# Editing a nanobody against a Salinibacter TetR family regulator

A tryptophan on one of the target's helices, with glutamates and an arginine nearby, gave this site its character. The target was a TetR family transcriptional regulator from Salinibacter, and the binder was a nanobody. The structures and outcomes described here were all computed, and none was measured at the bench.

Target sequence: MPRSPTFDRDAKVEQAMQLFWEKGYESTSVQDLVDHLGLNRSSLYNAFGGKHELYLEALDRYRQEDIEWLRGQLREAPTALKGIRQAFVTVAERATESCCGCFTTNAAVECAPRDASTQKRARESFEKMRSLFRTAVEQAQEEGAVDPSRDAKALGCHLTNVYNGIHLTAKTDPPDAVVQDIVEETLRGLTCSARDASP

Starting nanobody: QVQLVESGGGLVQPGGSLRLSCAASRSLYSFLSVGWYRQAPGKERESVASHVIFGPNEYADSVKGRFTISRDNAKNTVYLQMNSLKPEDTAVYYCTTKDISTKEESWGQGTQVTVSS

A model of the two together, with the target as the first chain:
């Protein structure tokens, strides 16, 4: 039987995730990985299969945590609208503090058009996000916070797009108010009735 | 109120390893950040390792490559794997969290790590 690795495999995936998140897939060389992880090339290939396989594993770790975090925010809040608000406020705050953006969105932009494995993963994450936001909107409609005549499926798509867009916008290091304005206009649009739609 | 309970400290020889654990009374997903600080006798507390949502893990320069923060979300537990320990790592280690909504910081009681021949 082959010997177990002499290192903490999960810790190495986390370290690789940090490097890929900062540099992107193409800009990260195998040498960068061996230097960052403190492994030789043989150990890297034996443990993970290669750069692409390690990238996908890192992406999957990020995706799982990202989706579970969003689910928690939306489900654990006192009301559905408060959950939606907190999710947007939090992503806006973290995105403006971080230089790295969202790993899943970065992967979609960089790799998905030419990498079916990355495309599938990004698509699945975005589908889950749309479903989570749709469910939260439906609950907010039941609670009386969102007009029940609005299309919750369409709102879920819109909220997901804005959520991902905040990560992109923040990477350009805009004035602080830009991301804040995006969040406030999104939430206003979500709760706006026909009678309250005045500018 | 969040309760944080550290364990896993102790006495170890230089070059040895320890794994610290911090059990939280709430879901780790409810925190903006989780992390580890340490305080050596007569010194100020310093950040050792942290995880902030939507960001990479961060480490103090003095521990990079030797220490690894990790989490078990199912058990609401944060870990600090400490390898290649040095006498200067001797300190009380504190688990910390920051609430995602209120931004309130919570601290454990600390666990002693002593690295000595």
């Amino acid at each position: 039987m082959p010997r177990s690795p002499t290192f903490d495999r999960d810790a190495k995936v986390e370290q690789a995730m940090q490097l890929f998140w900062e540099k992107g897939y193409e800009s990260t060389s195998v040498q960068d990985l061996v230097d960052h992880l403190g492994l030789n090339r043989s150990s890297l290939y034996n443990a993970f299969g290669g750069k692409h396989e390690l990238y996908l594993e890192a992406l999957d770790r990020y995706r799982q945590e990202d989706i579970e975090w969003l689910r928690g925010q939306l489900r654990e809040a006192p009301t559905a609208l408060k959950g939606i608000r907190q999710a947007f406020v939090t992503v806006a705050e973290r995105a403006t503090e971080s230089c790295c953006g969202c790993f899943t969105t970065n992967a979609a932009v960089e790799c998905a058009p030419r990498d079916a494995s990355t495309q599938k993963r990004a698509r699945e994450s975005f589908e889950k996000m749309r479903s989570l936001f749709r469910t939260a909107v439906e609950q907010a409609q039941e609670e009386g916070a969102v007009d029940p005549s609005r299309d919750a499926k369409a709102l879920g798509c819109h909220l997901t797009n804005v959520y991902n867009g905040i990560h992109l916008t923040a990477k350009t290091d805009p004035p602080d108010a830009v991301v804040q304005d995006i969040v406030e206009e999104t939430l206003r649009g979500l709760t706006c009735s026909a009678r309250d739609a005045s500018p | 109120q969040v309760q944080l309970v550290e364990s896993g400290g102790g006495l170890v020889q230089p070059g040895g390893s320890l794994r610290l654990s911090c059990a939280a009374s709430r879901s780790l997903y409810s925190f903006l950040s989780v992390g580890w600080y340490r305080q050596a006798p007569g010194k100020e507390r310093e950040s050792v390792a942290s995880h902030v949502i939507f960001g990479p893990n961060e480490y103090a320069d003095s521990v990079k490559g030797r220490f690894t923060i990790s989490r078990d979300n199912a058990k609401n537990t944060v870990y600090l794997q400490m390898n290649s320990l040095k006498p200067e790592d001797t300190a009380v280690y504190y688990c910390t969290t920051k609430d995602i909504s209120t931004k309130e910081e919570s601290w454990g009681q600390g666990t002693q790590v002593t690295v000595s021949s």

Numbering runs sequentially along each chain, without an antibody scheme. Every edit was made in the binder, and each variant was compared with the parent sequence, the best design up to that point.

In the starting model, the binder's Tyr29 (CDR1), Ile53 and Phe54 (CDR2) and Ile100 (CDR3) gathered around target Trp69, while its Leu32, Val52, Ile53 and Phe54 lay against target Arg94.

## Leucine 32 to tyrosine, isoleucine 53 to alanine, serine 101 to proline

Relative to the parent sequence, this variant was predicted to bind worse. Leu32 and Ile53 had both rested on target Arg94, and CDR3's Ser101 had grazed target Gln86. Alanine offers less surface to cover Trp69, but with no reliable placement for the variant, the cause stayed uncertain.

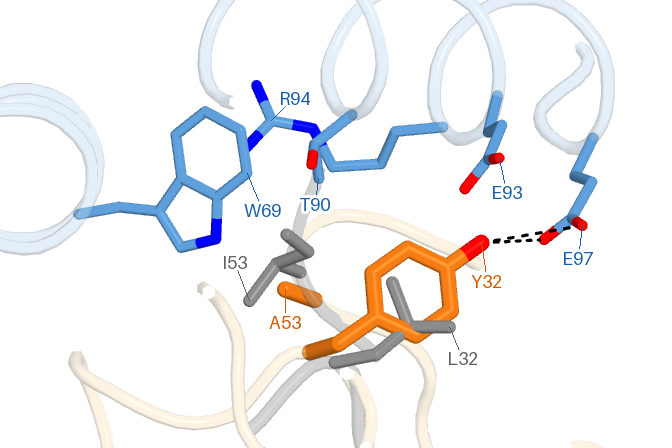
Leucine 32 to tyrosine and isoleucine 53 to alanine near Trp69 and Arg94, with old side chains gray, new ones orange and target residues blue. The close-ups each come from a single predicted structure, whose polar contacts are dashed; some don't hold up in repeat predictions, and the text doesn't count them.

## Serine 27 to tyrosine, tyrosine 29 to asparagine

On this prediction, these CDR1 edits left binding about the same. Ser27 had only brushed target Glu76, whereas Tyr29 had lain against target Glu68 and Trp69. The new pose was too uncertain to explain the tie, and the parent sequence stayed.

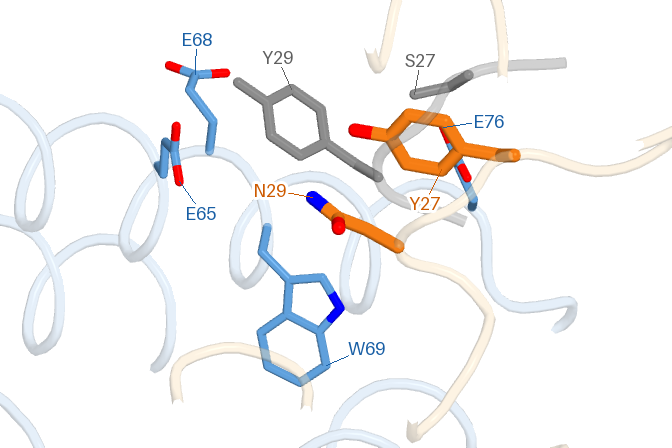
Serine 27 to tyrosine and tyrosine 29 to asparagine, with target Glu68, Trp69 and Glu76.

## Tyrosine 29 to serine, lysine 103 to histidine

With Ser29 and His103, the expected outcome for binding was a decline. The edits removed the ring beside target Trp69 and the CDR3 lysine paired with target Glu93. Histidine, usually neutral, is a poor salt-bridge partner, though no trustworthy pose emerged to test that explanation.

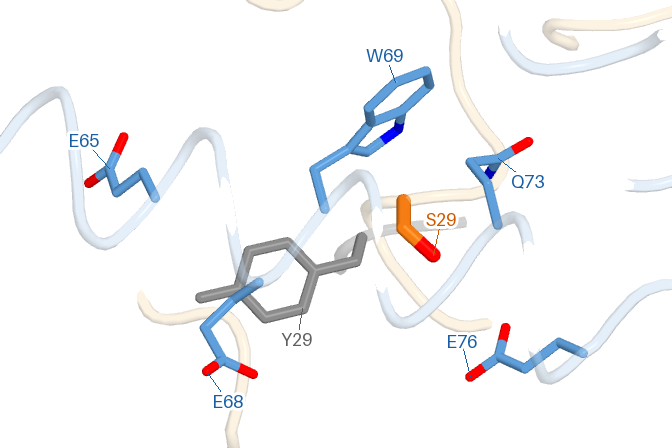
Tyrosine 29 to serine, with target Glu68, Trp69 and Gln73.

## Isoleucine 53 to aspartate, glycine 55 to tryptophan

Asp53 and Trp55 together made the predicted interaction weaker. Aspartate put a charge where isoleucine had covered target Trp69, and tryptophan added bulk where CDR2's glycine had skimmed target Trp21 and Arg94. Either could have hurt, and the variant's placement was unresolved.

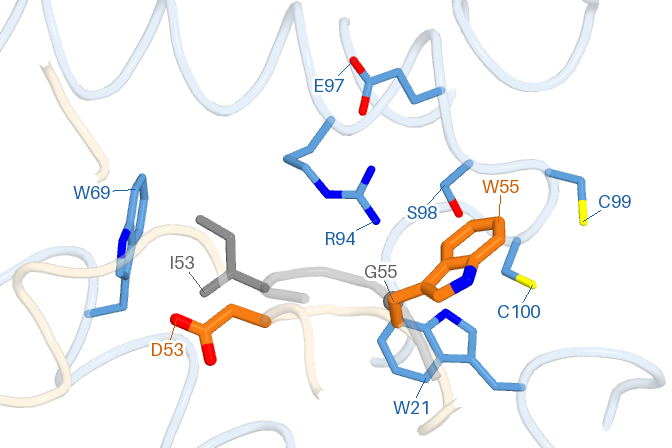
Isoleucine 53 to aspartate and glycine 55 to tryptophan, laid onto the parent's pose near target Trp21, Trp69 and Arg94.

## Tyrosine 29 to asparagine, phenylalanine 54 to asparagine, isoleucine 100 to tryptophan

This variant was expected to bind worse than the parent sequence. Phe54 had sat among target Trp69, Thr90, Val91, Arg94 and His167, a pocket that asparagine would plausibly underfill. However, all three edits altered residues that had touched Trp69, and there was no dependable pose to separate them.

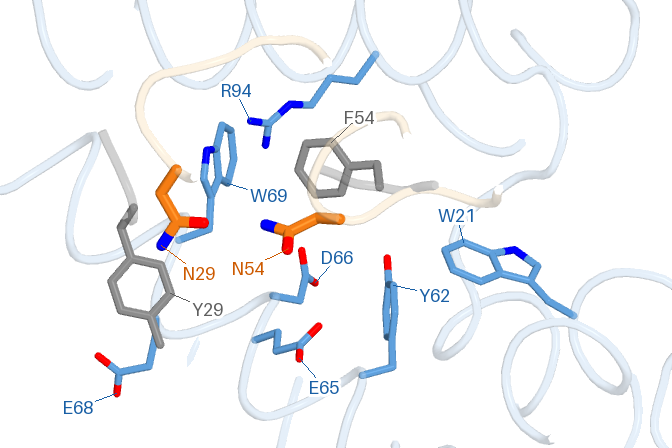
Tyrosine 29 and phenylalanine 54 each to asparagine, with target Glu68, Trp69 and Arg94.

## Phenylalanine 54 to arginine, isoleucine 100 to aspartate

On this prediction, Arg54 and Asp100 weakened binding. Two hydrophobic side chains that had covered target Trp69 and Thr90 became charged. Burying charge is costly, which offered a possible reason, although the new contacts could not be established.

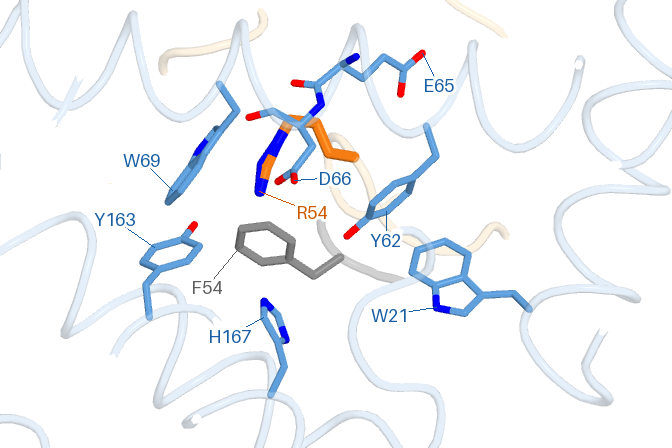
Phenylalanine 54 to arginine, laid onto the parent's pose near target Trp69, Tyr163 and His167.

## Isoleucine 100 to phenylalanine, serine 101 to threonine

These CDR3 edits brought a decline in predicted binding. Phenylalanine kept position 100 hydrophobic, but its rigid ring may have fitted poorly against target Trp69 and Thr90. The pose was uncertain, and a cost from threonine near target Gln86 could not be excluded.

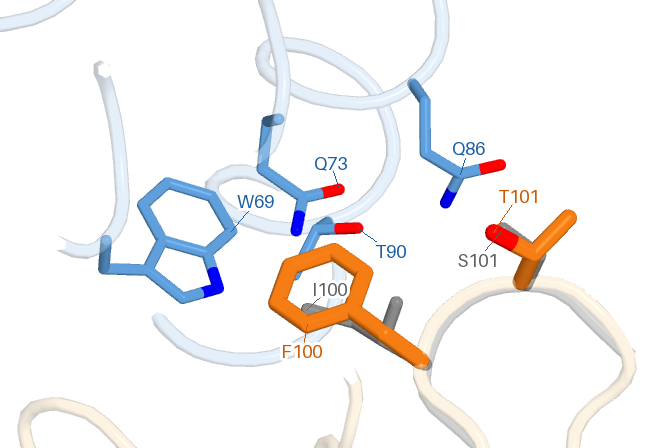
Isoleucine 100 to phenylalanine and serine 101 to threonine, laid onto the parent's pose near target Trp69, Gln86 and Thr90.

## Tyrosine 29 to threonine, isoleucine 53 to valine

Relative to the parent sequence, Thr29 and Val53 made the modelled interaction stronger. Thr29 gave up target Glu68 but still touched Trp69, and it added a hydrogen bond to target Glu76 and a backbone one to Gln73. Val53 stopped packing against target Arg94 but kept its backbone hydrogen bond there and its contact with Trp69.

Threonine's pairing of a methyl and a hydroxyl seemed to suit this partly polar edge, though neither edit was tested alone. Both were carried forward.

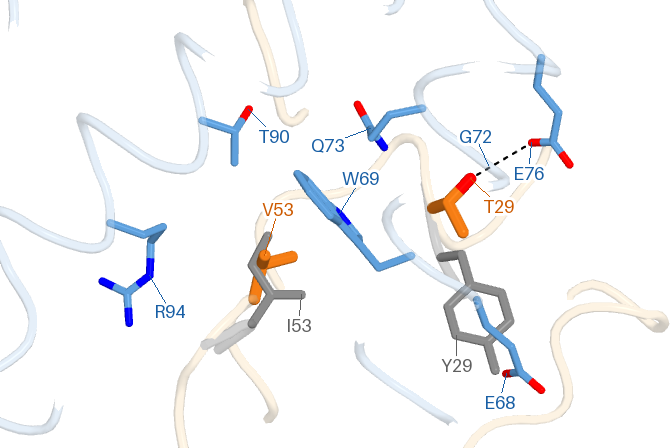
Tyrosine 29 to threonine and isoleucine 53 to valine, with target Trp69, Gln73, Glu76 and Arg94.

## Threonine 29 to arginine, lysine 103 to histidine

This variant was predicted to bind far worse than the new parent sequence. It replaced the threonine bonded to target Gln73 and Glu76 and again removed the lysine paired with target Glu93. Arginine might have seemed a match for the nearby glutamates, but no credible pose formed.

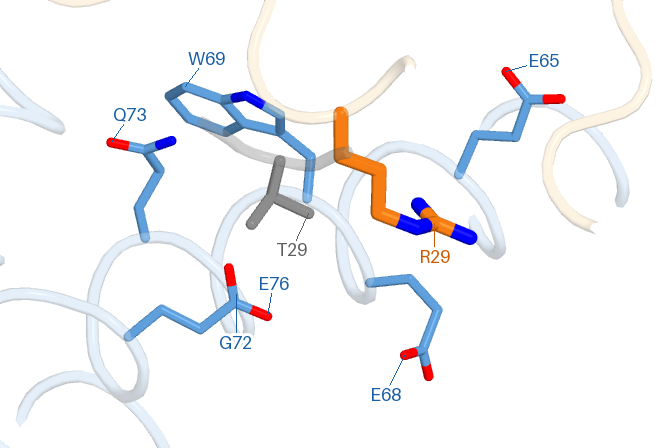
Threonine 29 to arginine, with target Glu68, Trp69, Gln73 and Glu76.

## Phenylalanine 54 to histidine, glycine 55 to glutamine

On this prediction, His54 and Gln55 made binding much stronger. Histidine kept the ring's contacts with target Trp69, Thr90, Val91 and Arg94, reached His167 and hydrogen-bonded to Tyr163. Where glycine had scarcely touched anything, Gln55 lay against target Arg94 and Ser98 and hydrogen-bonded to Glu97 and the Arg94 backbone.

The binder's Pro56 also reached target Cys100, while its Val52 and Val53 lost their contacts with Arg94. The new polar interactions apparently outweighed those losses, and both edits were kept.

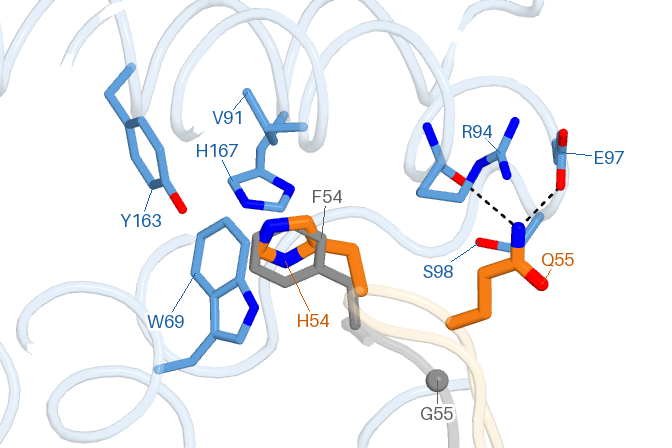
Phenylalanine 54 to histidine and glycine 55 to glutamine, with target Trp69, Arg94, Glu97, Tyr163 and His167.

## Valine 53 to asparagine, isoleucine 100 to tyrosine

With Asn53 and Tyr100, the expected outcome was a steep decline. Both original side chains had rested on target Trp69 and Thr90. An amide and a bulky ring may have matched that surface poorly, but the variant could not be placed reliably.

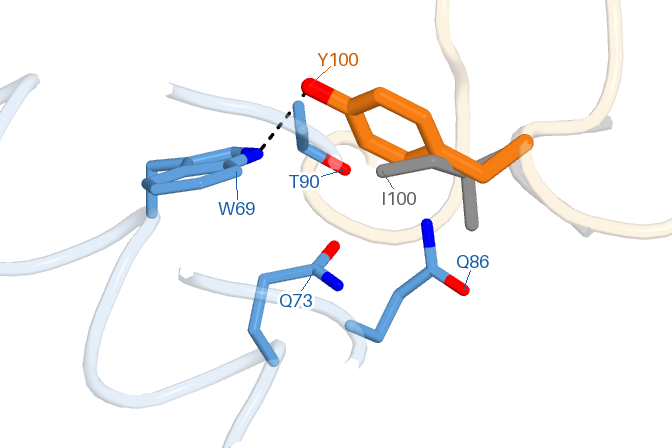
Isoleucine 100 to tyrosine, with target Trp69, Gln86 and Thr90.

## Threonine 29 to tyrosine, glutamine 55 to glycine, proline 56 to arginine

These edits made the predicted interaction far weaker. Tyr29 lay along target Glu68, Trp69 and Gly72 without threonine's hydrogen bonds, and Gly55 gave up those of glutamine. Arg56 formed a salt bridge with target Glu22 but lost proline's contact with Cys100. The added ion pair apparently could not repay the losses.

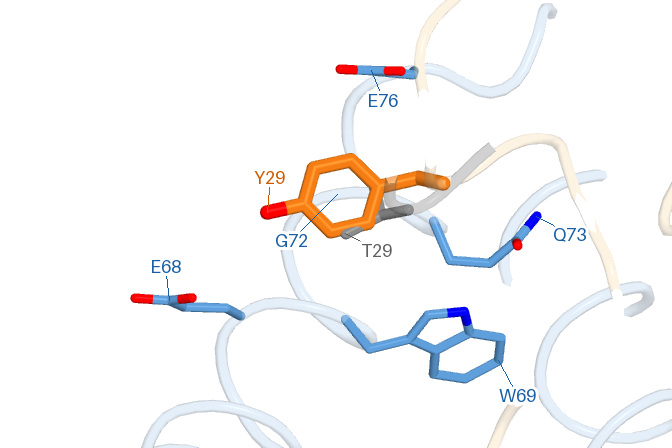
Threonine 29 to tyrosine, with target Glu68, Trp69 and Gly72.

## Valine 53 to tyrosine, isoleucine 100 to asparagine

Relative to the parent sequence, this variant was expected to bind far worse. Tyr53 kept target Trp69 but lost Thr90, and the binder's His54 lost Thr90 too. Asn100 exchanged packing on Trp69 and Thr90 for hydrogen bonds to target Gln73 and Thr90, suggesting that polar contacts were a poor substitute for hydrophobic cover here.

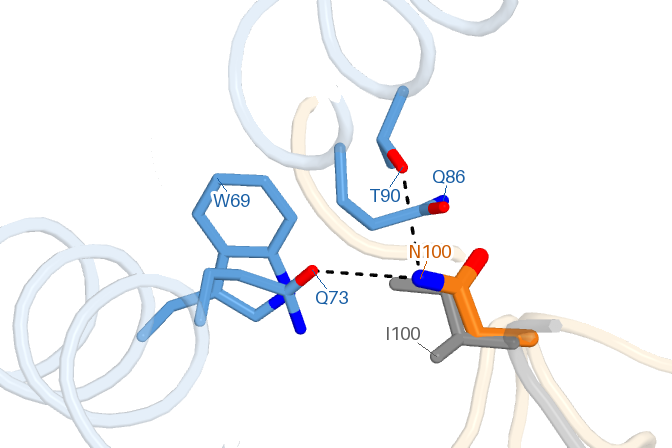
Isoleucine 100 to asparagine, with target Trp69, Gln73 and Thr90.

## Glutamine 55 to phenylalanine, proline 56 to leucine

On this prediction, Phe55 and Leu56 weakened binding greatly. Phenylalanine lay against target Arg94, Glu97 and Ser98 but could not reproduce glutamine's hydrogen bonds. Leu56 touched target Gln18 and Trp21 while losing Glu22 and Cys100. The binder's His54 also lost target Thr90 and His167, hinting that the loop had shifted.

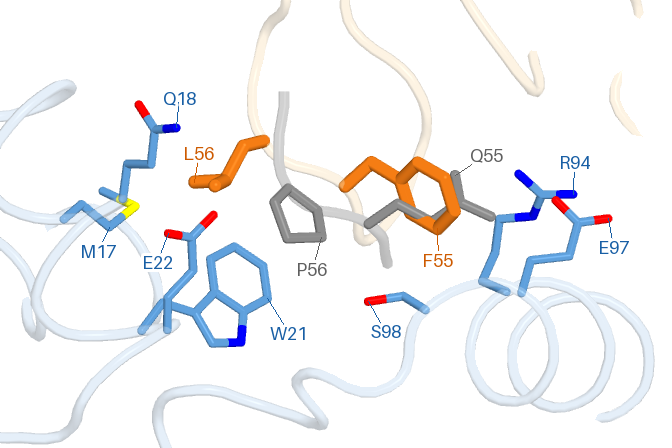
Glutamine 55 to phenylalanine and proline 56 to leucine, with target Gln18, Trp21, Arg94 and Glu97.

## Valine 34 to methionine, proline 56 to leucine, isoleucine 100 to leucine

The computed outcome for these three edits was an improvement in binding. This time Leu56 kept proline's contacts with target Trp21, Glu22 and Cys100 and added Gln18. Leu100 stayed on target Trp69 and exchanged Thr90 for Gln86, to which the binder's Ser101 lost a hydrogen bond. CDR1 position 34 made no steady contact before or after.

No single edit could be credited, but the result suggested that Phe55 had been the main liability in the preceding variant. All three were carried forward.

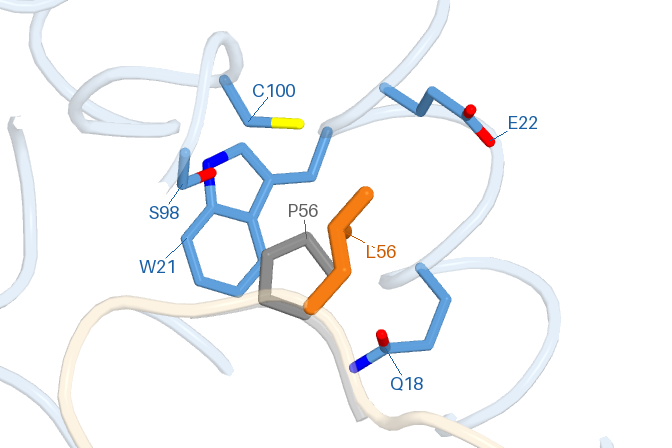
Proline 56 to leucine, with target Gln18, Trp21, Glu22 and Cys100.

## Threonine 29 to tyrosine, leucine 56 to glutamate

Relative to the updated parent sequence, Tyr29 and Glu56 made the modelled interaction much weaker. Glutamate may have been repelled by target Glu22, and tyrosine replaced the compact threonine beside target Trp69 and Gln73. The pose was too doubtful to confirm either explanation.

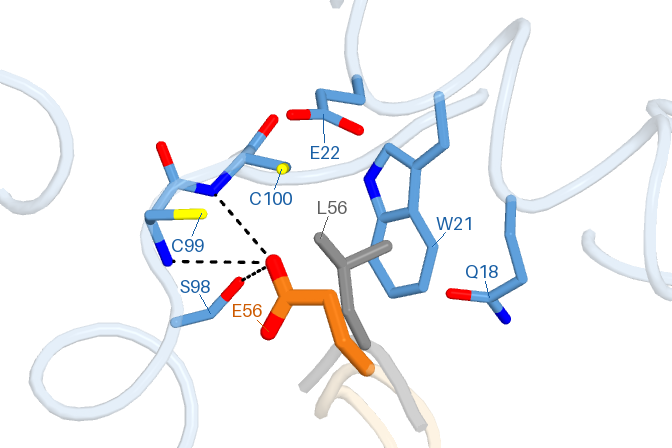
Leucine 56 to glutamate, with target Trp21, Glu22 and Cys100.

## Serine 27 to asparagine, valine 53 to phenylalanine, histidine 54 to tryptophan

This variant was predicted to bind far worse. Ser27 had hardly engaged target Glu76, but Val53 and His54 both sat against target Trp69. Enlarging them together plausibly crowded the site, although no reliable pose was found.

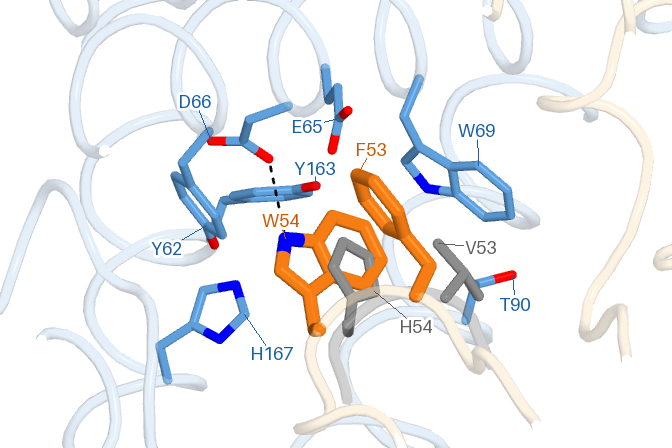
Valine 53 to phenylalanine and histidine 54 to tryptophan, with target Trp69, Tyr163 and His167.

## Threonine 29 to asparagine, histidine 54 to leucine, leucine 56 to valine

On this prediction, these edits made binding far weaker. Asn29 kept the backbone hydrogen bond to target Gln73 but left Trp69. Leu54 lost target Thr90, Val91 and His167, and the shorter Val56 lost target Glu22 and Cys100. The binder's Gln55 also stopped bonding to target Glu97, so the cost was probably spread across the interface.

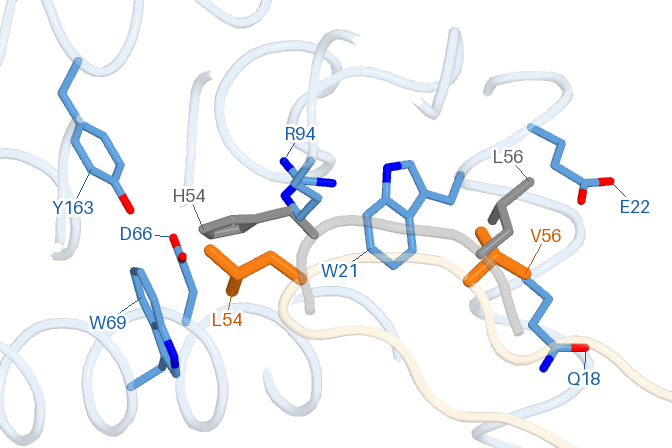
Histidine 54 to leucine and leucine 56 to valine, with target Trp21, Glu22, Trp69 and Arg94.

## The resulting design

The best design carried Thr29, Met34, Val53, His54, Gln55, Leu56 and Leu100. It had a confidently modelled interface and was predicted to bind far better than the start.

Final nanobody: QVQLVESGGGLVQPGGSLRLSCAASRSLTSFLSMGWYRQAPGKERESVASHVVHQLNEYADSVKGRFTISRDNAKNTVYLQMNSLKPEDTAVYYCTTKDLSTKEESWGQGTQVTVSS

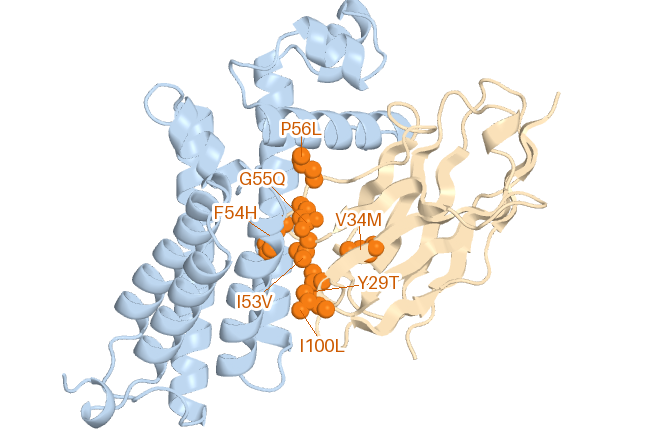
The final complex, with the target pale blue, the binder pale orange and the side chains changed from the start as orange spheres.

## What the target wanted

The predictions favored modest side chains around target Trp69: threonine at binder position 29, valine at 53 and leucine or isoleucine at 100. In CDR2 they favored histidine at 54, reaching toward target Val91 and His167, glutamine at 55, bonding to target Glu97 and the Arg94 backbone, and leucine or proline at 56, against target Trp21 and Cys100.

Unedited binder residues completed the modelled interface, including Leu32 on target Arg94, Asn57 on target Glu14 and Gln18, and framework Arg71 paired with target Glu65.

Variants with aromatic, charged or amide side chains at 53 or 100 fared poorly, as did those that put a charge at 54 or 56 or gave up Gln55. Because edits always came in groups, these preferences remained inferences about predicted binding.